# Tuning a minibinder against a DUF1508 domain-containing protein

The starting design is a helical, 92-residue minibinder modelled against a DUF1508 domain-containing protein.

Target sequence: MGLKRRPIYVSQRENPRGDFWYTVRGGNGENVLTSKMYRERWRAIRAARAFIASIAPAPVTFTYWTGPTPQAERDGRGRGRVEHHTERIR

Starting binder: QAVLLNDDDGSLTQFMALLIRLAASDEFHSKLKKKMKKESLLKAGEKVMKKLLKREIKKLLKKDARKFRKMKNDPKMFKRMVKLMMKAFYDQ

Structure prediction before any mutation:
């Protein structure tokens, strides 16, 4: 009788080389999907949101970054703060 | 544990999205609870998913249905994908 659905986590990721992607993980930390690489953060976020829409009505916790990219910060061109956002979707 | 990488035409991602959508549905949850009276979580998950997936594939266009039917009928791939999903999204 203790059968429970675990949360679904979609996380937008990035690295110092300027790659952006998203992952899909379950509540136990198991990674079930890693997207292709994108050259721009907004493209990875758009792709993640499209994936989230495709699995409706599943509730999702979506995390993503805003602010300077890792490359802009390294080049001294970054303005504002790097921030990590969390959205509950459904 | 296997991480699903490399999906050149997006077919694997689309198939996984369908499996996740079905797993999140109330119908899957209800049927899973009933099936678990006799079977383990993983076995029940495989059987219920196969039943619901067969029904959903019938609703697709022919080319998409053929593609997904191939993945559903690959027993090693299907079992691995369902196992990952059940472990990730359901408590035992």
């Amino acid at each position: 009788m203790g059968l429970k659905r675990r949360p679904i986590y979609v996380s937008q990721r990035e690295n110092p080389r300027g790659d952006f992607w998203y992952t899909v993980r379950g509540g136990n930390g198991e990674n079930v999907l890693t997207s292709k690489m994108y050259r721009e953060r907004w493209r990875a976020i758009r792709a993640a949101r499209a994936f989230i829409a495709s699995i409706a009505p599943a509730p999702v916790t979506f995390t993503y970054w805003t602010g300077p990219t890792p490359q802009a910060e390294r080049d001294g061109r970054g303005r504002g703060r790097v921030e990590h956002h969390t959205e509950r979707i459904r | 544990q296997a991480v699903l990488l490399n999906d050149d035409d997006g077919s694997l991602t689309q198939f996984m999205a369908l499996l996740i959508r079905l797993a999140a549905s109330d119908e899957f949850h209800s049927k899973l609870k009933k099936k678990m009276k006799k079977e383990s979580l993983l076995k029940a998950g495989e059987k219920v998913m196969k039943k619901l997936l067969k029904r959903e594939i019938k609703k697709l266009l022919k080319k998409d249905a053929r593609k997904f039917r191939k993945m559903k009928n690959d027993p090693k791939m299907f079992k691995r994908m369902v196992k990952l999903m059940m472990k990730a999204f359901y408590d035992q």

The binder's opening loop lies along target residues Glu30 to Thr34, and helix 1 rests on target Phe51 and Ile55. Helix 2 gathers around target Leu3 and forms a salt bridge with target Arg5. The end of helix 5 and the tail make backbone hydrogen bonds to target Lys4, Arg6 and Gly27.

All structures and binding effects here are computed, so they are presumably sensible estimates but not measurements.

## R21P + L32K + F89R + D91E

Problem: Binder Arg21 touches target Ile55, and binder Leu32 touches target Leu3. Binder Phe89 sits against target Ile8, Gly26 and Val32, while binder Asp91 pairs with target Arg6. What happens when all four change?

Solution: The predicted effect is strongly negative, and no reliable pose emerges. A proline within a helix and charges at hydrophobic contacts are all plausible causes.

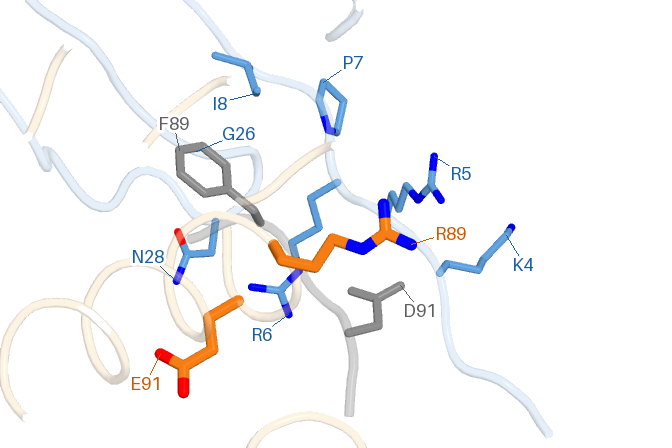
F89R and D91E overlaid on the earlier pose near target Arg6, Ile8 and Gly26, with old side chains gray, new ones orange and target residues blue. In every panel, a dashed line is a polar contact in that particular model; the discussion ignores those that don't recur across predictions.

## I20R + D26M + A88L + D91H

Problem: Binder Ile20 and Ala88 touch target Ile55 and Glu30, respectively, and binder Asp26 and Asp91 form salt bridges with target Arg5 and Arg6. How does this mutant fare?

Solution: It is a far poorer predicted binder and cannot be placed with confidence. Removing two acidic partners of the target's arginines may contribute, though the substitutions cannot be separated.

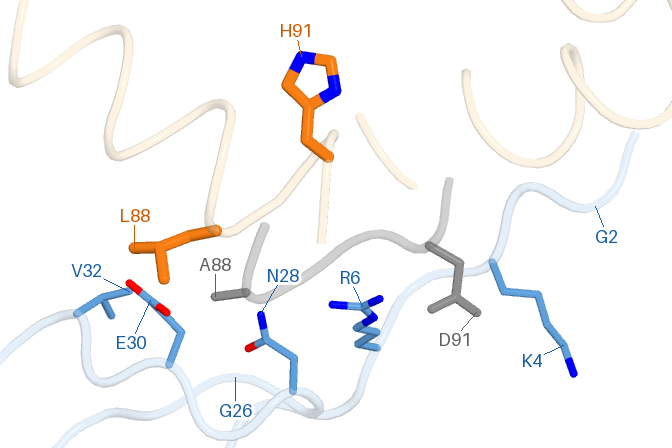
A88L and D91H overlaid on the earlier pose near target Arg6, Glu30 and Val32.

## A17S + L41V

Problem: Binder Ala17 rests on target Phe51, and binder Leu41 grazes target Leu3. What do serine and valine do here?

Solution: The predicted effect is neutral. Binder Ser17 only brushes target Leu33, and the valine has no lasting contact, suggesting that neither original side chain contributes much.

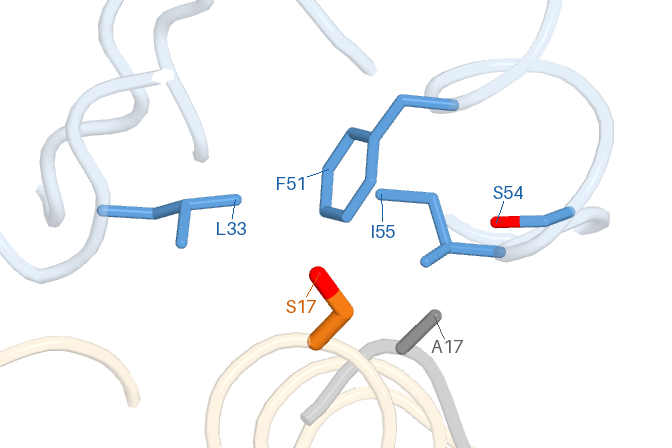
A17S beside target Leu33 and Phe51.

## A17F

Problem: What if binder Ala17, against target Phe51, becomes phenylalanine?

Solution: The substitution is predicted to stabilize the complex, and this mutant becomes the current lead. The ring reaches both target Leu33 and Phe51, probably filling hydrophobic space that alanine and serine leave open. Binder Ile20 also trades target Ile55 for target Leu33.

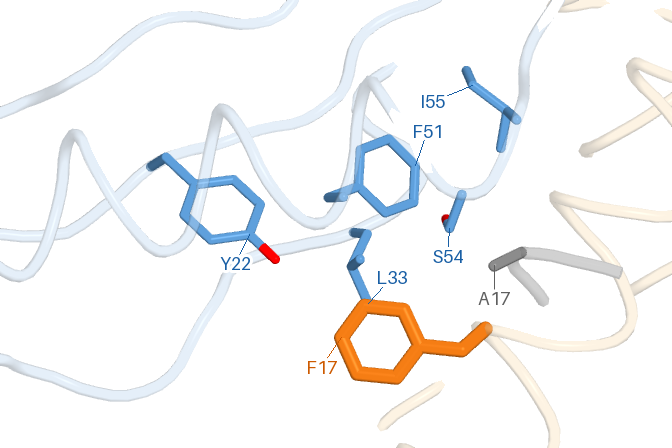
A17F among target Tyr22, Leu33 and Phe51.

## R21K

Problem: Binder Arg21 now only skims target Ser54 and Ile55. Does lysine make a difference?

Solution: Predicted binding is about the same, and the lead stands. Lysine keeps the charge and the same faint contacts.

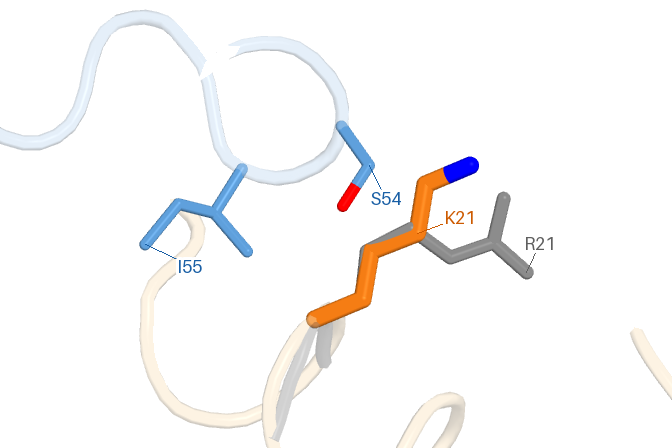
R21K near target Ser54 and Ile55.

## G45P

Problem: Binder Gly45, in helix 3, has no consistent target contact. What follows from proline here?

Solution: It is predicted to destabilize the complex severely. Binder His29 and Lys33 both lose their packing against target Leu3. Proline, lacking a backbone NH, probably distorts helix 3 and disturbs helix 2 in turn.

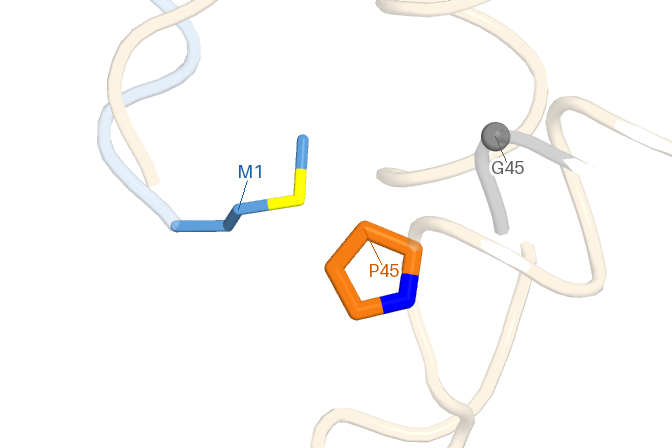
G45P near target Met1, with the old binder overlaid on the new pose.

## H29Y + M36Y + Y90W + D91F

Problem: Binder His29, Met36 and Tyr90 all touch target Leu3, and binder Asp91 pairs with target Arg6. How do large aromatics compare?

Solution: The predicted effect is strongly negative. Binder Phe91 keeps the backbone bond but cannot form the salt bridge, and binder Tyr36 and Lys33 are out of contact with target Leu3. Lost charge pairing or crowding could be responsible.

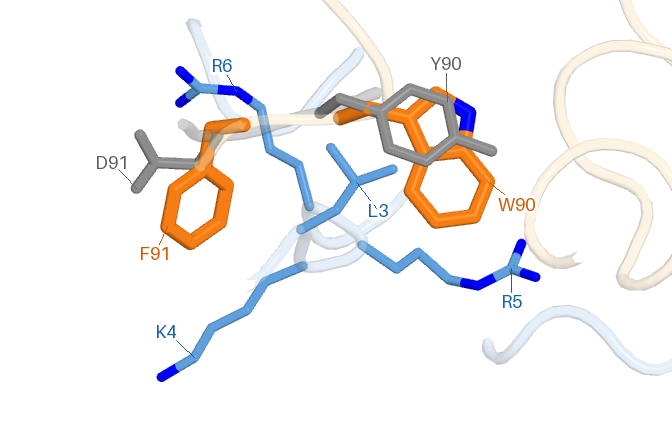
Y90W and D91F along target Leu3 to Arg6.

## A2P

Problem: Binder Ala2, in the opening loop, makes no steady contact. What does proline do there?

Solution: Predicted binding is essentially unchanged. Proline also stays off the target, and a terminal loop presumably accommodates its rigidity.

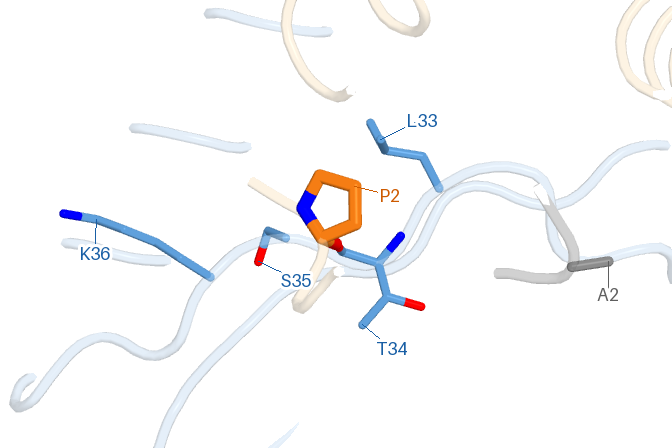
A2P near target Leu33 to Lys36, with the old binder overlaid on the new pose.

## H29F + K87R

Problem: Binder His29 touches target Leu3 and Arg5, hydrogen-bonding to the former's backbone. Binder Lys87 bonds through its backbone to target Arg6 and Asn28. What does replacing both achieve?

Solution: The predicted effect is neutral, so the lead stays. Binder Arg87 gains a salt bridge with target Glu30, while binder Phe29 gives up the hydrogen bond. The two may cancel, or both may matter little.

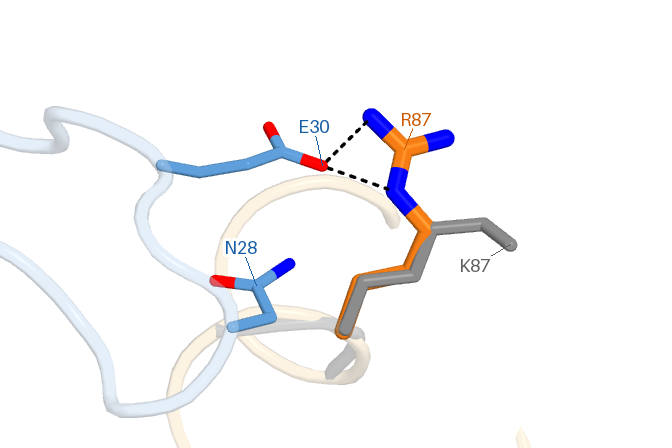
K87R beside target Asn28 and Glu30.

## M16L + I20A + L32F + A88T

Problem: Binder Met16 grazes target Val32 and Leu33, and binder Ile20 touches both plus target Phe51. Binder Leu32 meets target Leu3, and binder Ala88 bonds to the backbone of target Gly27. How does this repacking turn out?

Solution: The mutant is a poorer predicted binder. Binder Ala20 retains only target Phe51, and binder Thr88 loses the backbone bond. Either loss might outweigh the new packing of binder Leu16 on target Leu33.

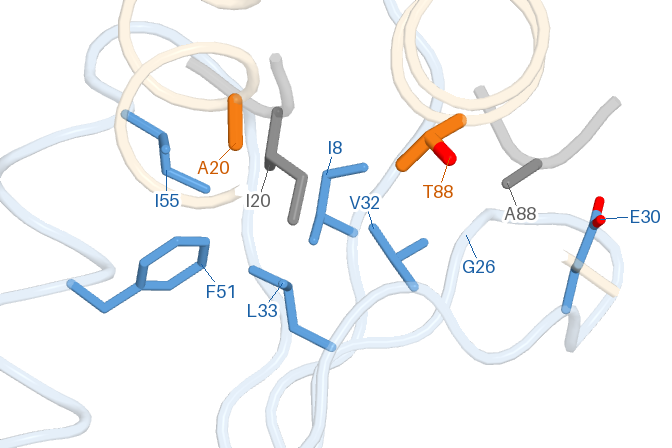
I20A and A88T near target Val32, Leu33 and Phe51.

## R21K + A24I + H29F + K87R

Problem: Three earlier substitutions return with a change at binder Ala24, whose backbone bonds to target Arg5. What is their combined effect?

Solution: The predicted effect is positive, and all four join A17F in the current lead. Binder Ile24 keeps the bond and adds hydrophobic contact with target Ile8 and Ile55, while binder Arg87 again pairs with target Glu30. Since the other three are neutral in earlier mutants, isoleucine is the likeliest contributor, though it may depend on them.

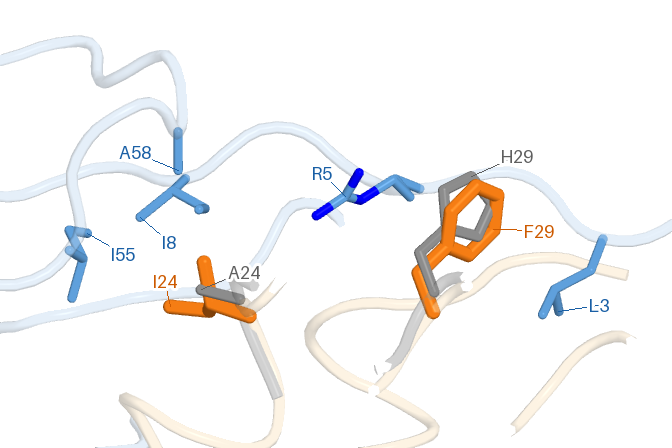
A24I and H29F with target Leu3, Arg5, Ile8 and Ile55.

## A88N

Problem: Binder Ala88 shares a backbone hydrogen bond with target Gly27. How does asparagine compare?

Solution: It is predicted to destabilize the complex. The bond survives, and asparagine adds contacts with target Gly26, Glu30 and Val32, including a hydrogen bond to the glutamate. These gains do not explain the result, although burying a larger, polar group may be costly.

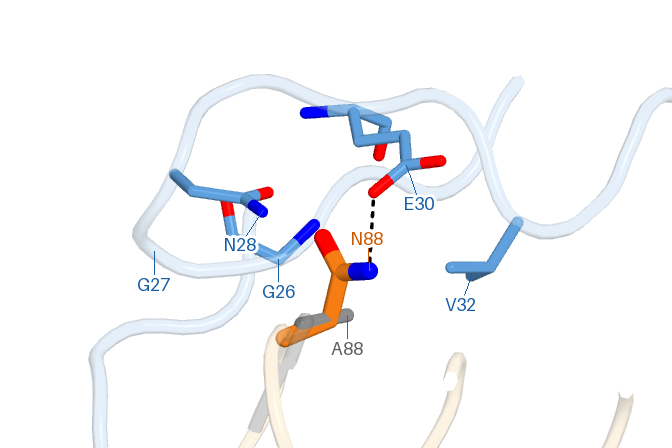
A88N beside target Gly26, Gly27, Glu30 and Val32.

## A2L

Problem: In the current lead, binder Ala2 touches target Val32. What about leucine?

Solution: Predicted binding hardly moves. Leucine holds no stable contact, so the alanine's packing appears dispensable.

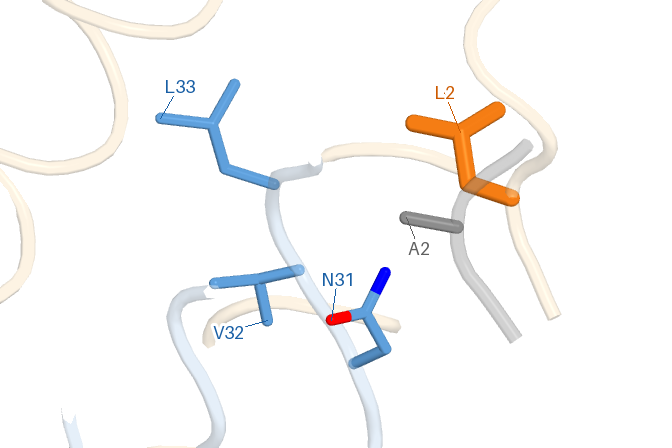
A2L near target Asn31, Val32 and Leu33.

## I20Y

Problem: Binder Ile20 lies against target Val32, Leu33 and Phe51. What happens with tyrosine?

Solution: This is a much poorer predicted binder. Tyrosine hydrogen-bonds to the backbone of target Val32, but neither it nor binder Phe17 rests on target Phe51. The bulky ring probably disrupts the hydrophobic cluster.

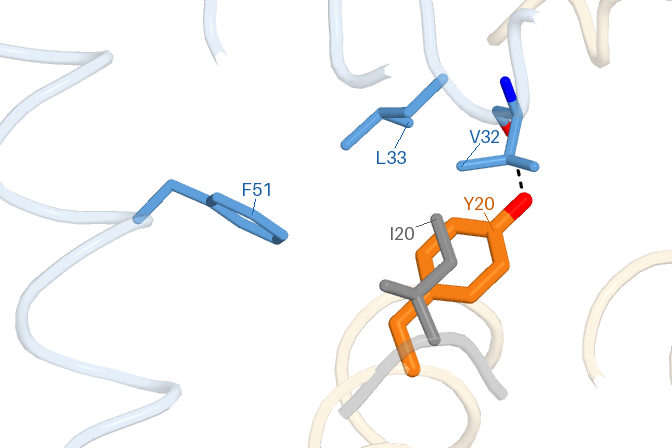
I20Y with target Val32, Leu33 and Phe51.

## R87V + Q92L

Problem: Binder Arg87 pairs with target Glu30, and binder Gln92 brushes target Gly2 and Leu3. What if both turn hydrophobic?

Solution: The predicted effect is negative. Binder Val87 keeps the backbone bonds but loses the salt bridge, while binder Leu92 stays peripheral. The missing charge or valine's low helix propensity may be involved.

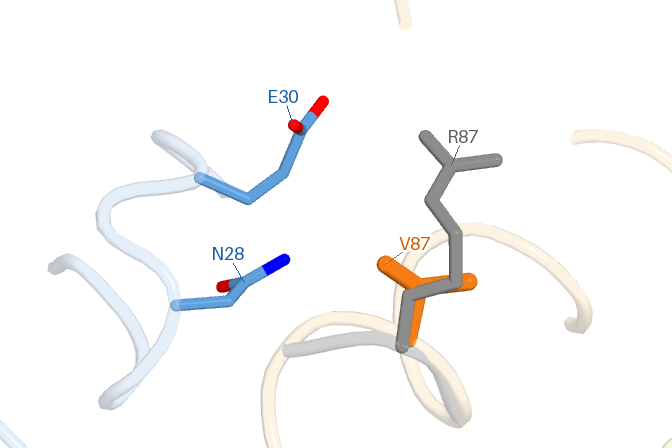
R87V beside target Asn28 and Glu30.

## A23L

Problem: Binder Ala23, in helix 1, has no persistent target contact. Does leucine matter here?

Solution: It is predicted to destabilize the complex greatly. Leucine also stays clear of the target, so contacts offer no explanation. It may crowd the binder's own core.

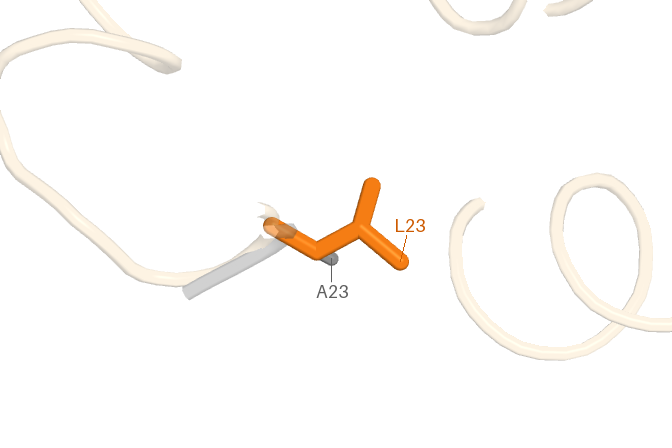
A23L, with no target residue close enough to draw.

## F29Y + Y90F

Problem: Binder Phe29 and Tyr90 both lie against target Leu3 and Arg5. What if one gains a hydroxyl and the other loses one?

Solution: The mutant is a better predicted binder and becomes the current lead. Binder Tyr29 hydrogen-bonds to the backbone of target Leu3, and binder Phe90 keeps the existing contacts. Binder Val3 gains a backbone bond to target Val32, while binder Ala88 loses its bond to target Gly27. The new bonds may help, but neither substitution is tested alone.

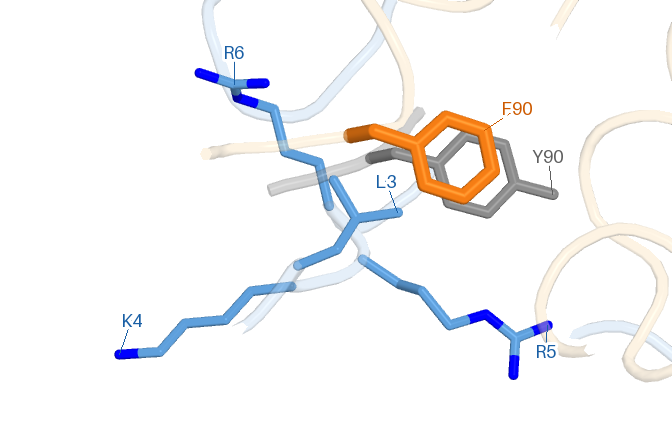
Y90F along target Leu3 to Arg6.

## What this target wants from a binder

The best design carries A17F + R21K + A24I + H29Y + K87R + Y90F. It is a far better predicted binder than the start, with a confidently modelled interface.

Final binder: QAVLLNDDDGSLTQFMFLLIKLAISDEFYSKLKKKMKKESLLKAGEKVMKKLLKREIKKLLKKDARKFRKMKNDPKMFKRMVKLMMRAFFDQ

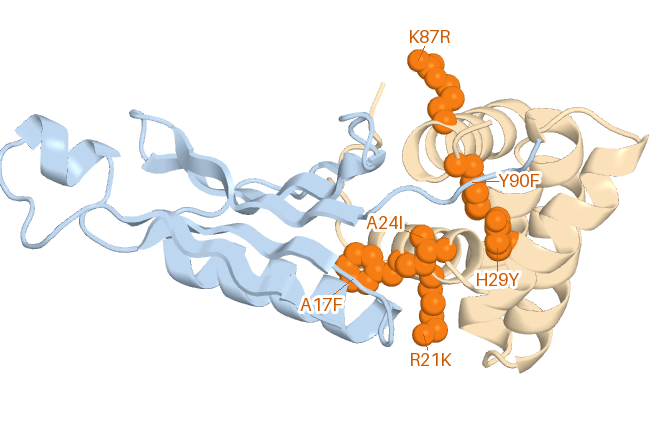
The final complex, with the target pale blue, the binder pale orange and substituted side chains as orange spheres.

The predictions favor a fitted hydrophobic face on helix 1: an aromatic ring at binder position 17 and isoleucines at 20 and 24, together covering target Ile8, Val32, Leu33, Phe51 and Ile55. Around target Leu3, they favor aromatics at binder positions 29 and 90, alongside binder Leu32 and Met36.

They also favor keeping binder Asp26, Asp91 and Arg87 opposite target Arg5, Arg6 and Glu30, respectively. Backbone bonds from binder Val3, Leu5, Phe89 and Asp91 secure both ends, with the phenylalanine ring against target Ile8 and Val32.

The predictions argue against prolines within helices, larger residues at binder Ala23 or Ala88, and tyrosine at binder position 20. Less certainly, since the evidence comes from combined substitutions, they disfavor shrinking binder Ile20, putting charges at hydrophobic contacts and removing salt bridges.